# An antibody Fv against a helix-and-loop surface of a LYR domain protein

The target is a Complex 1 LYR protein domain-containing protein from Percomorphaceae, possibly a single domain of it. The site poses a mixed chemical problem: aromatic and aliphatic side chains lie among arginines and glutamates, on helices and their connecting loops. A binder must cover nonpolar surface while accommodating charges of both signs.

Target sequence: MASPLRGEVIRLYKNLLYLGREYPQGSAYFRERLKSAFMKHKDVTDPEKIKKLVARGNFVIKELEALYFLRKYRAIKKRYYEPEK

Starting Fv: VH: DVQLQESGPSLVKPSQTLSLTCSVTGDSIDNDSWSWIRKFPGNRLEYMGYVLNFGITYYNPSLKSRISITRDTSKNQYYLDLNSVTTEDTATYYCANLRLNYWGQGTLVTVSA VL: DIVLTQSPATLSVTPGNSVSLSCRASQSVDDSLHWYQQKSHESPRLLIKYASELESGIPSRFRGRGRGTRFRLSINSVETEDFGMYFCQQSYRGRFTFGGGTKLEIK

Structure prediction before any mutation:
């Protein structure tokens, strides 16, 4: 496995674990599904297949971020930019 | 360009499993996440659940013990299985993407003896 | 679960007049509240996302407002094509629910 791809896979896994803490069906469920998905593809060595799998995983990150709608960030930004009532 | 089409039986008997297919054209199902929604007689909508990439799912708690949503990238389809149906499951069933800005046309499923 | 209560259940209007539809959440959904239109024999259509963002291709006579637990959809100068059901839907923290709907009908 190429070094850049290994780093991307590890980063993907860590990001998904972090986002899975708030998963609507529970963090334990998400961790089990994440583990299952990585184990299912553990023997993939073709760099192009790995890149496609990483792209699919990064898409899940985007969907989770959209689902969670990071309100805390928007609240902080609104308070700093908009005047008091 | 993205189009969704539901298919499956229009009549299902109580206690059976309702199985529906959503066929997606115009894009790969790996490029979005996918939902099932139903509309009861009387115009009430219920969100049933979604499936993300890699088969990661969320189910409405009211359906959790009966619902399964799965996907098949090779056929560019995703599926709804609803077990142990009763007449209360009579509804129009829609497939849609996760953000609900693309919808299928809907398919009426009647549960009756 | 977050319950969305829409009012009124039915709203009769003469084309050309303006209306406002209400959606109230049982707990804060911040601005994760969306509005859909469903005409007879059609699938739902997204109108407004995140309380106030107009979806591409939706006429500007549709406007959304609100935050937290109270939301409104306004239709300025209702046209005959606007009749049908209107639903609010929340997506707060990935747990989706719909409101009961408001029927907009011709007076």
């Amino acid at each position: 496995m190429a070094s850049p791809l290994r780093g991307e896979v590890i980063r993907l896994y860590k990001n998904l674990l972090y986002l899975g803490r708030e998963y609507p069906q529970g963090s334990a469920y998400f961790r089990e599904r994440l583990k299952s998905a990585f184990m299912k593809h553990k023997d993939v060595t073709d760099p192009e297949k790995i890149k496609k799998l990483v792209a699919r995983g990064n898409f899940v990150i985007k969907e989770l971020e959209a689902l969670y709608f990071l309100r805390k960030y928007r609240a902080i930004k609104k308070r700093y930019y908009e005047p008091e009532k | 360009d993205v189009q969704l089409q539901e298919s499956g039986p229009s009549l299902v008997k109580p206690s059976q499993t309702l199985s529906l297919t959503c066929s997606v054209t115009g894009d790969s199902i790996d490029n979005d996440s996918w939902s099932w929604i139903r509309k009861f007689p009387g115009n009430r909508l219920e969100y049933m659940g979604y499936v993300l990439n890699f088969g990661i799912t969320y189910y409405n708690p009211s359906l959790k013990s009966r619902i399964s949503i799965t996907r098949d990238t090779s056929k560019n389809q995703y599926y709804l299985d609803l077990n142990s149906v009763t007449t209360e499951d009579t509804a129009t069933y829609y497939c849609a993407n996760l953000r609900l800005n693309y919808w299928g046309q809907g398919t009426l499923v009647t549960v009756s003896a | 679960d977050i319950v969305l209560t829409q009012s009124p259940a039915t709203l009769s209007v003469t084309p050309g007049n303006s209306v406002s539809l209400s959606c109230r959440a049982s707990q804060s959904v911040d601005d994760s509240l969306h509005w859909y239109q469903q005409k007879s024999h059609e699938s739902p259509r997204l109108l407004i996302k995140y309380a106030s963002e107009l979806e591409s291709g939706i006429p500007s006579r549709f406007r959304g407002r609100g935050r937290g637990t109270r939301f409104r959809l306004s239709i300025n100068s209702v046209e005959t094509e606007d009749f049908g059901m209107y639903f609010c839907q929340q997506s707060y923290r990935g747990r989706f629910t719909f409101g009961g709907g408001t029927k907009l009908e011709i007076k």

All structures and binding changes described here are computed predictions, not measurements. Numbering is sequential along each chain and follows no antibody scheme. Binder residues are marked VH or VL, and each design is compared with the running best, initially the starting Fv.

## CDR-H2 and the CDR3 loops

The first design combines VH Y50L and VH R99W and ranks far worse. In the starting Fv, VH Tyr50 rests against target Leu67, and VH Arg99 forms a salt bridge with target Glu63. The variant cannot be placed reliably on the target. Either the smaller side chain at VH 50 or the exchange of a charge for a bulky ring at VH 99 could be responsible.

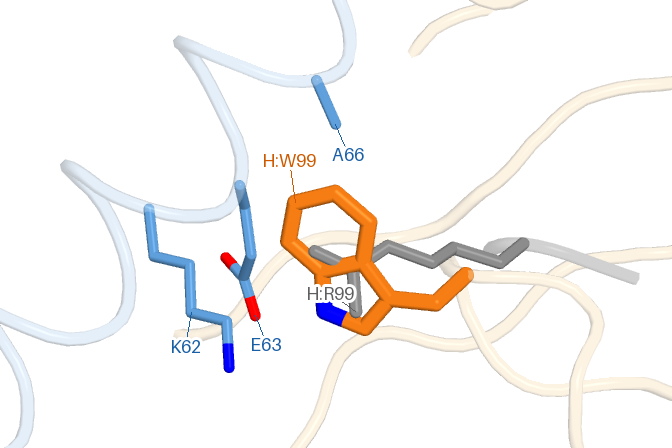
VH R99W near target Lys62, Glu63 and Ala66, with the old side chain gray, the new one orange and target residues blue. These views use one predicted model apiece and draw its polar contacts as dashes; the text goes by what most predictions agree on, which may be fewer bonds.

VH F54S is predicted to weaken binding severely. The VH Phe54 ring lies against target Ala37, His41, Leu53 and Arg56, while its backbone hydrogen-bonds to Arg33. With serine, no dependable binding mode emerges. A small hydroxyl side chain presumably leaves uncovered the surface that the ring occupies between these helical segments.

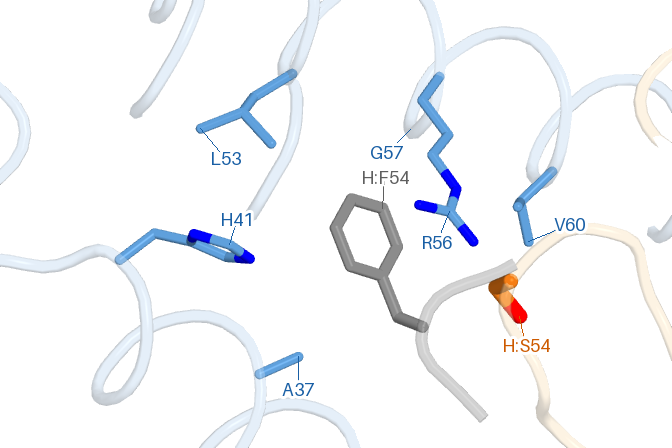
VH F54S among target Ala37, His41, Leu53 and Arg56.

VL G94I is expected to give a much weaker binder. VL Gly94 makes a main-chain hydrogen bond with the backbone of target Leu67, and the isoleucine variant has no well-defined placement. Glycine may permit a close approach or a loop conformation that a β-branched residue cannot adopt.

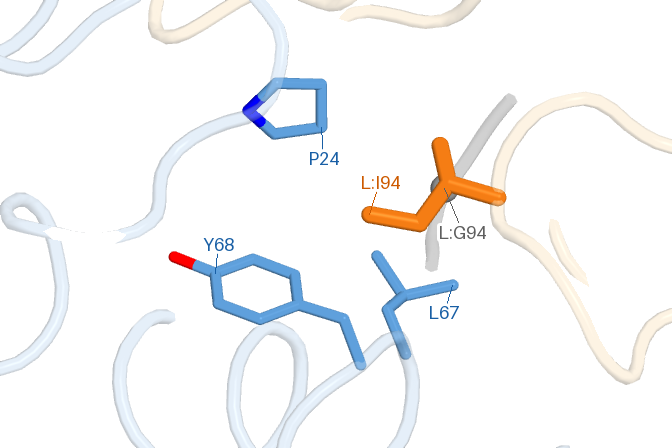
VL G94I beside target Pro24, Leu67 and Tyr68.

## CDR-H2 and CDR-L1

VH G55D ranks better and becomes the running best. The backbone hydrogen bond from VH Gly55 to target Arg33 gives way to slight contact between the aspartate and target Tyr29 and Arg33. Elsewhere, VH Phe54 gains contact with target Gly57, and VL Tyr50 with target Arg74. A carboxylate near Arg33 is electrostatically plausible, but no salt bridge appears, so the benefit may come from a small adjustment of the whole interface.

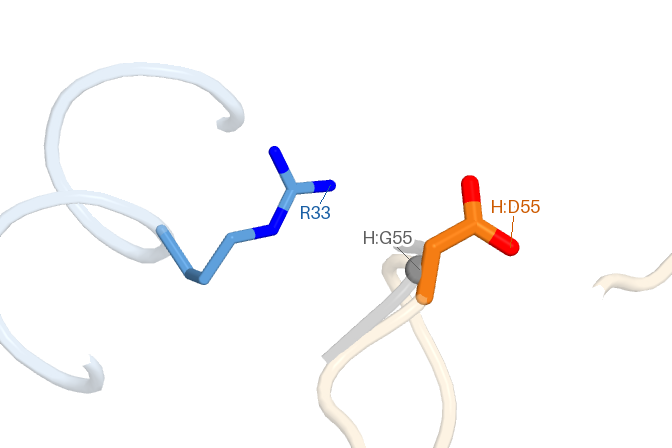
VH G55D next to target Arg33.

Together, VH T57S and VL D31L are predicted to strengthen binding, and both are carried forward. VH Ser57 keeps the backbone hydrogen bonds to target Tyr23 and Tyr29 but lacks the threonine's side-chain bond to Tyr29. In this running best, VL Asp31 forms salt bridges with target Arg71 and Arg74, whereas leucine only grazes Arg74. VH Ser33 also gains a hydrogen bond to target Glu63. The design thus improves despite giving up polar contacts, and this comparison cannot assign the gain to either mutation.

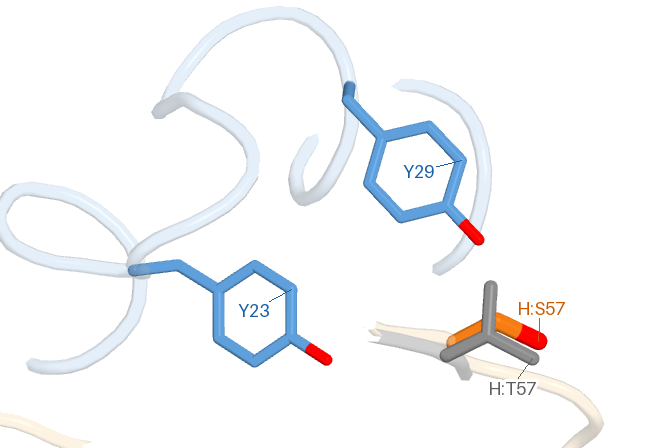
VH T57S alongside target Tyr23 and Tyr29.

VL L31S is predicted to be tolerated, with no clear change, and leucine stays. The marginal contact of VL Leu31 with target Arg74 disappears, and serine finds no consistent partner. At this stage the position does not seem to need a hydrophobic side chain.

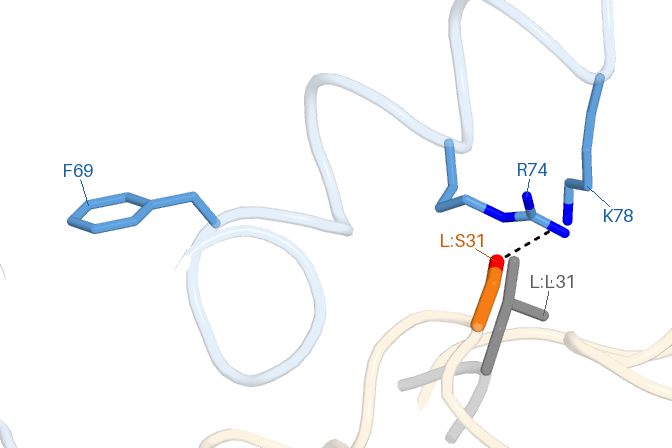
VL L31S with target Phe69, Arg74 and Lys78.

## CDR-H2 at the aromatic patch

VH Y50S is predicted to be highly damaging. VH Tyr50 now makes only glancing contact with target Tyr23, Pro24 and Leu67, yet the serine variant yields no trustworthy complex. Such light contacts do not explain the loss. The ring may support the surrounding loops, which would also fit the outcome of the design containing VH Y50L.

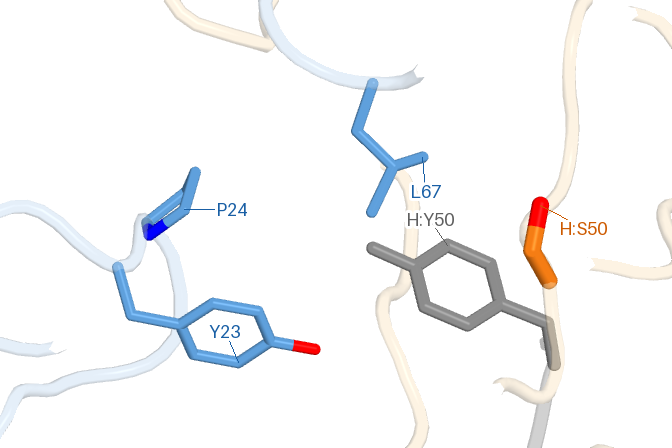
VH Y50S facing target Tyr23, Pro24 and Leu67.

VH I56R also ranks far below the running best. VH Ile56 nestles against target Tyr23, Phe30 and Arg33, and with arginine the position of the Fv becomes uncertain. A long cationic side chain probably suits neither the snug aromatic patch nor the neighboring positive charge.

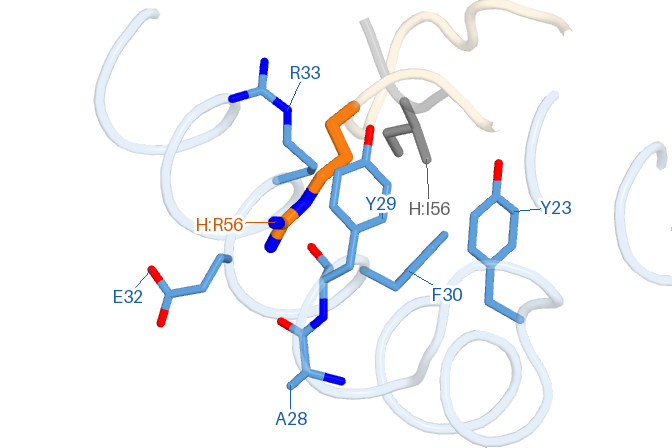
VH I56R, superimposed on the earlier design's pose, with target Tyr23, Tyr29, Phe30 and Arg33.

The pair VH L52N and VH S57R is expected to bind much more weakly. VH Leu52 lightly contacts target Tyr23, Val60, Glu63 and Leu64, while VH Ser57 holds its backbone bonds to Tyr23 and Tyr29. No reliable arrangement is found for the double mutant. An amide in largely nonpolar surroundings, or an arginine crowding the backbone pairing, could each account for this.

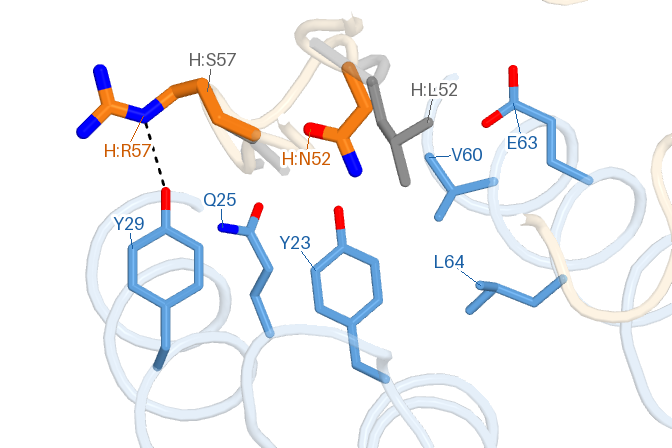
VH S57R and VH L52N with target Tyr23, Tyr29, Val60 and Leu64.

## The VH loops around target Arg56 and Glu63

VH D32N leaves the ranking essentially unchanged and is not retained. VH Asp32 sits near the similarly charged target Glu63, while asparagine brushes Phe59 and Glu63. Removing the apparent repulsion brings no clear benefit, suggesting that it costs little.

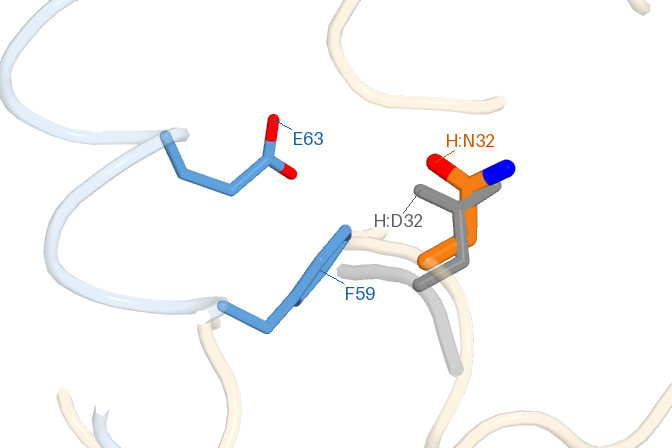
VH D32N near target Phe59 and Glu63.

Combining VH D30E with VH S57V is predicted to weaken binding sharply. VH Asp30 lies against target Arg56 and forms a salt bridge with it, but the longer glutamate keeps no stable target contact. VH Val57 preserves the backbone bonds to target Tyr23 and Tyr29 and adds packing against Tyr29. VH Phe54 gains a backbone bond to target Arg33 but loses His41, and the bond from VH Ser33 to target Glu63 disappears. The lost salt bridge is a plausible cause, although the valine may also contribute.

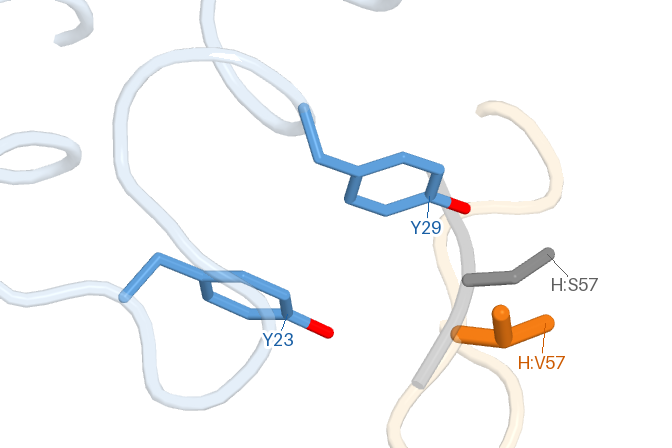
VH S57V beside target Tyr23 and Tyr29.

VH L98M is predicted to be neutral, so leucine remains. VH Leu98 just reaches target Glu63, whereas methionine settles against Leu67. The added nonpolar contact brings no evident advantage, and either flexible aliphatic shape seems acceptable here.

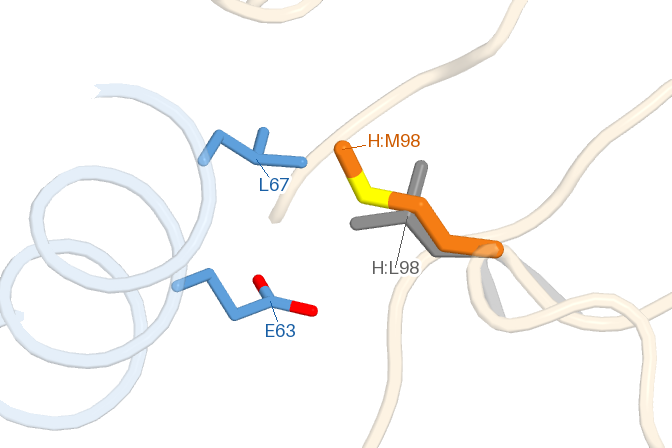
VH L98M with target Glu63 and Leu67.

VH D32S ranks about level with the running best and is set aside. Like asparagine, serine removes the negative charge near target Glu63 and makes only faint contact with Phe59 and Glu63. VH Phe54 loses its contact with target Leu53 without apparent penalty.

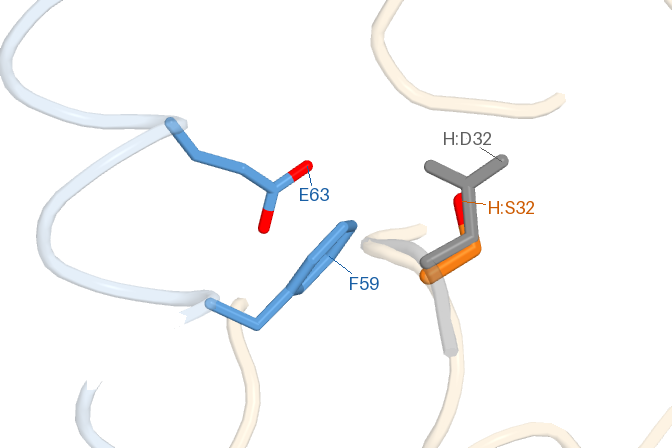
VH D32S near target Phe59 and Glu63.

## CDR-L3 around target Leu67

VL R93F is predicted to be tolerated without improvement, and arginine is kept. The salt bridge from VL Arg93 to target Glu22 is replaced by packing of the ring against Glu22 and Tyr68. Both residues make a main-chain hydrogen bond with the backbone of target Leu67, which may matter more than side-chain identity.

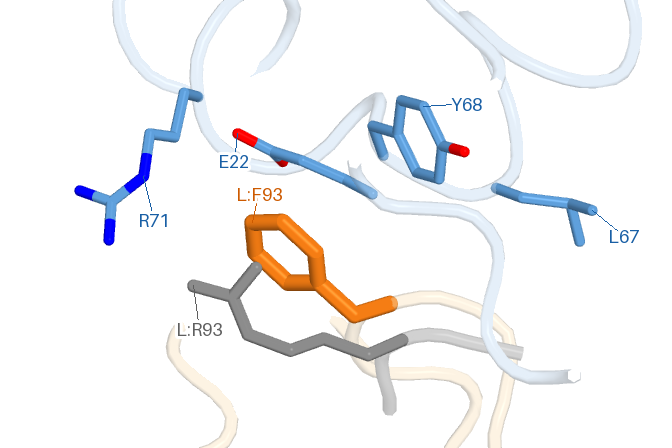
VL R93F among target Glu22, Leu67 and Tyr68.

VL S91D is predicted to be advantageous and joins the running best. VL Ser91 scarcely reaches target Leu67, while aspartate makes fuller contact with it. VH Phe54 again loses contact with target Leu53. Closer packing may help, but a carboxylate is an unusual partner for leucine, and the contacts explain the gain only partly.

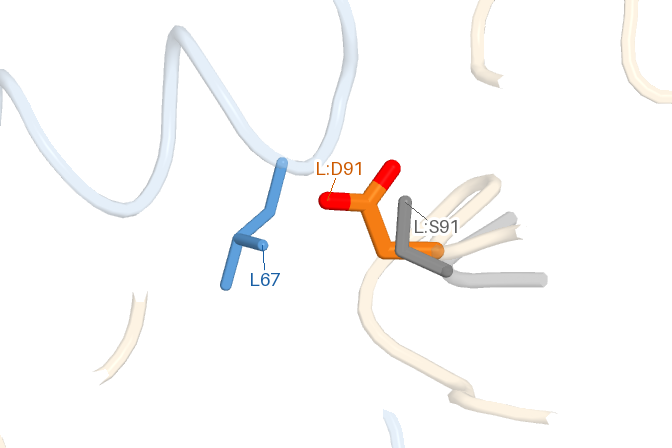
VL S91D against target Leu67.

## CDR-L1 and the CDR-H1 and CDR-H2 loops

Restoring the starting residues with VH S57T and VL L31D ranks far worse. VH Thr57 adds its side-chain hydrogen bond to target Tyr29 to the same backbone bonds. VL Leu31, which now rests on target Phe69, gives way to an aspartate that only skims Arg71 and Arg74. VH Phe54 regains target Leu53, and VH Tyr58 gains packing and a backbone bond with Gln25. However, VH Ile56 loses target Arg33, VL Tyr50 loses Phe69 and VL Asp91 loses Leu67. The extra hydrogen bonds apparently do not compensate for the lost packing.

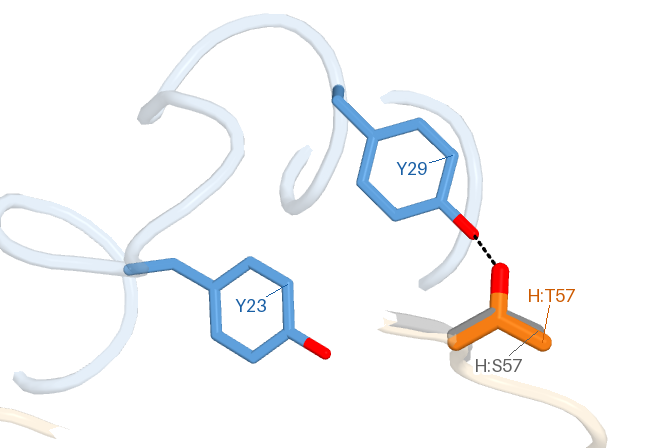
VH S57T alongside target Tyr23 and Tyr29.

VL L31D alone is expected to give a weaker binder, by a smaller margin, and is not kept. It trades contact with target Phe69 for a salt bridge to Arg74. VH Phe54 regains target Leu53, while VH Ile56 loses Arg33, VH Leu98 loses Glu63, and VH Arg71 no longer sits close to target Arg56. Since serine is tolerated at VL 31 in an earlier background, the penalty may reflect the aspartate's charge as much as the missing leucine. The larger drop of the double reversion suggests that serine is also preferable to threonine at VH 57.

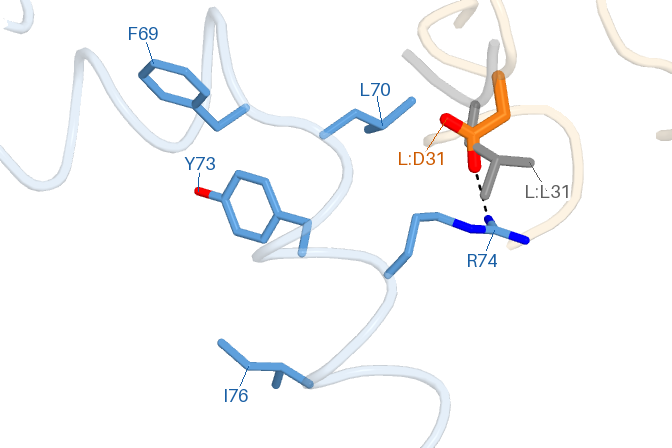
VL L31D with target Phe69, Tyr73 and Arg74.

VH D32E makes no appreciable difference to the ranking and is not adopted. Glutamate, like aspartate, leaves a negative charge near target Glu63. Together with the asparagine and serine variants, this suggests that VH 32 contributes little.

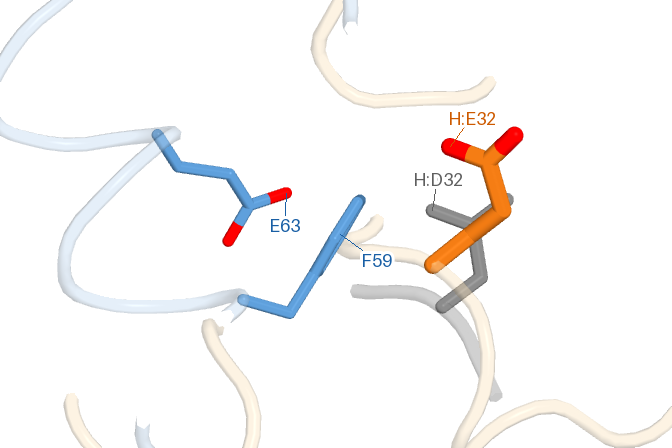
VH D32E near target Phe59 and Glu63.

## The complete interface

The best design overall carries VH G55D, VH T57S, VL D31L and VL S91D. It ranks far better than the starting Fv, and its interface is predicted with moderate confidence.

Final Fv: VH: DVQLQESGPSLVKPSQTLSLTCSVTGDSIDNDSWSWIRKFPGNRLEYMGYVLNFDISYYNPSLKSRISITRDTSKNQYYLDLNSVTTEDTATYYCANLRLNYWGQGTLVTVSA VL: DIVLTQSPATLSVTPGNSVSLSCRASQSVDLSLHWYQQKSHESPRLLIKYASELESGIPSRFRGRGRGTRFRLSINSVETEDFGMYFCQQDYRGRFTFGGGTKLEIK

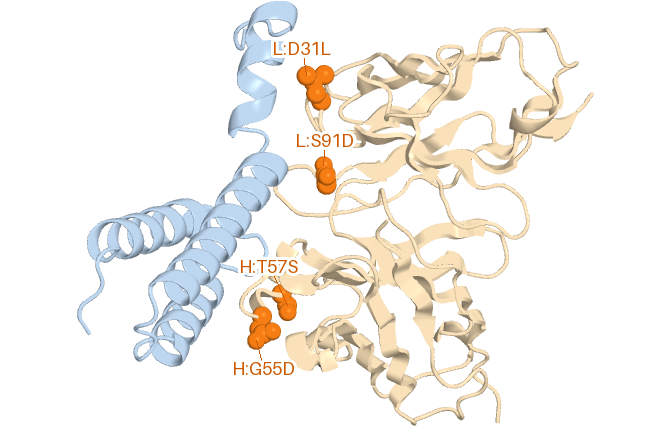
The whole final complex, with the target pale blue, the binder pale orange and side chains that differ from the start as orange spheres.

The predictions favor an interface built on CDR-H2: an aromatic ring at VH 54 against target Ala37, His41, Arg56, Gly57 and Val60, a branched hydrophobe at VH 56 against Tyr23, Phe30 and Arg33, and a small serine at VH 57 whose backbone pairs with Tyr23 and Tyr29. They favor tyrosine at VH 50 and aspartate at VH 55. Aspartate at VH 30, paired with target Arg56, is the safer choice, although it is varied only in combination.

On the VL side, the predictions favor glycine at 94, aspartate at 91 beside target Leu67, and an uncharged residue at 31 near Phe69. VH 32, VH 98 and VL 93 accept the substitutions tried. The changes to avoid are shrinking the rings at VH 50 and VH 54, placing arginine at VH 56, adding bulk at VL 94, and restoring aspartate at VL 31 for the sake of a salt bridge.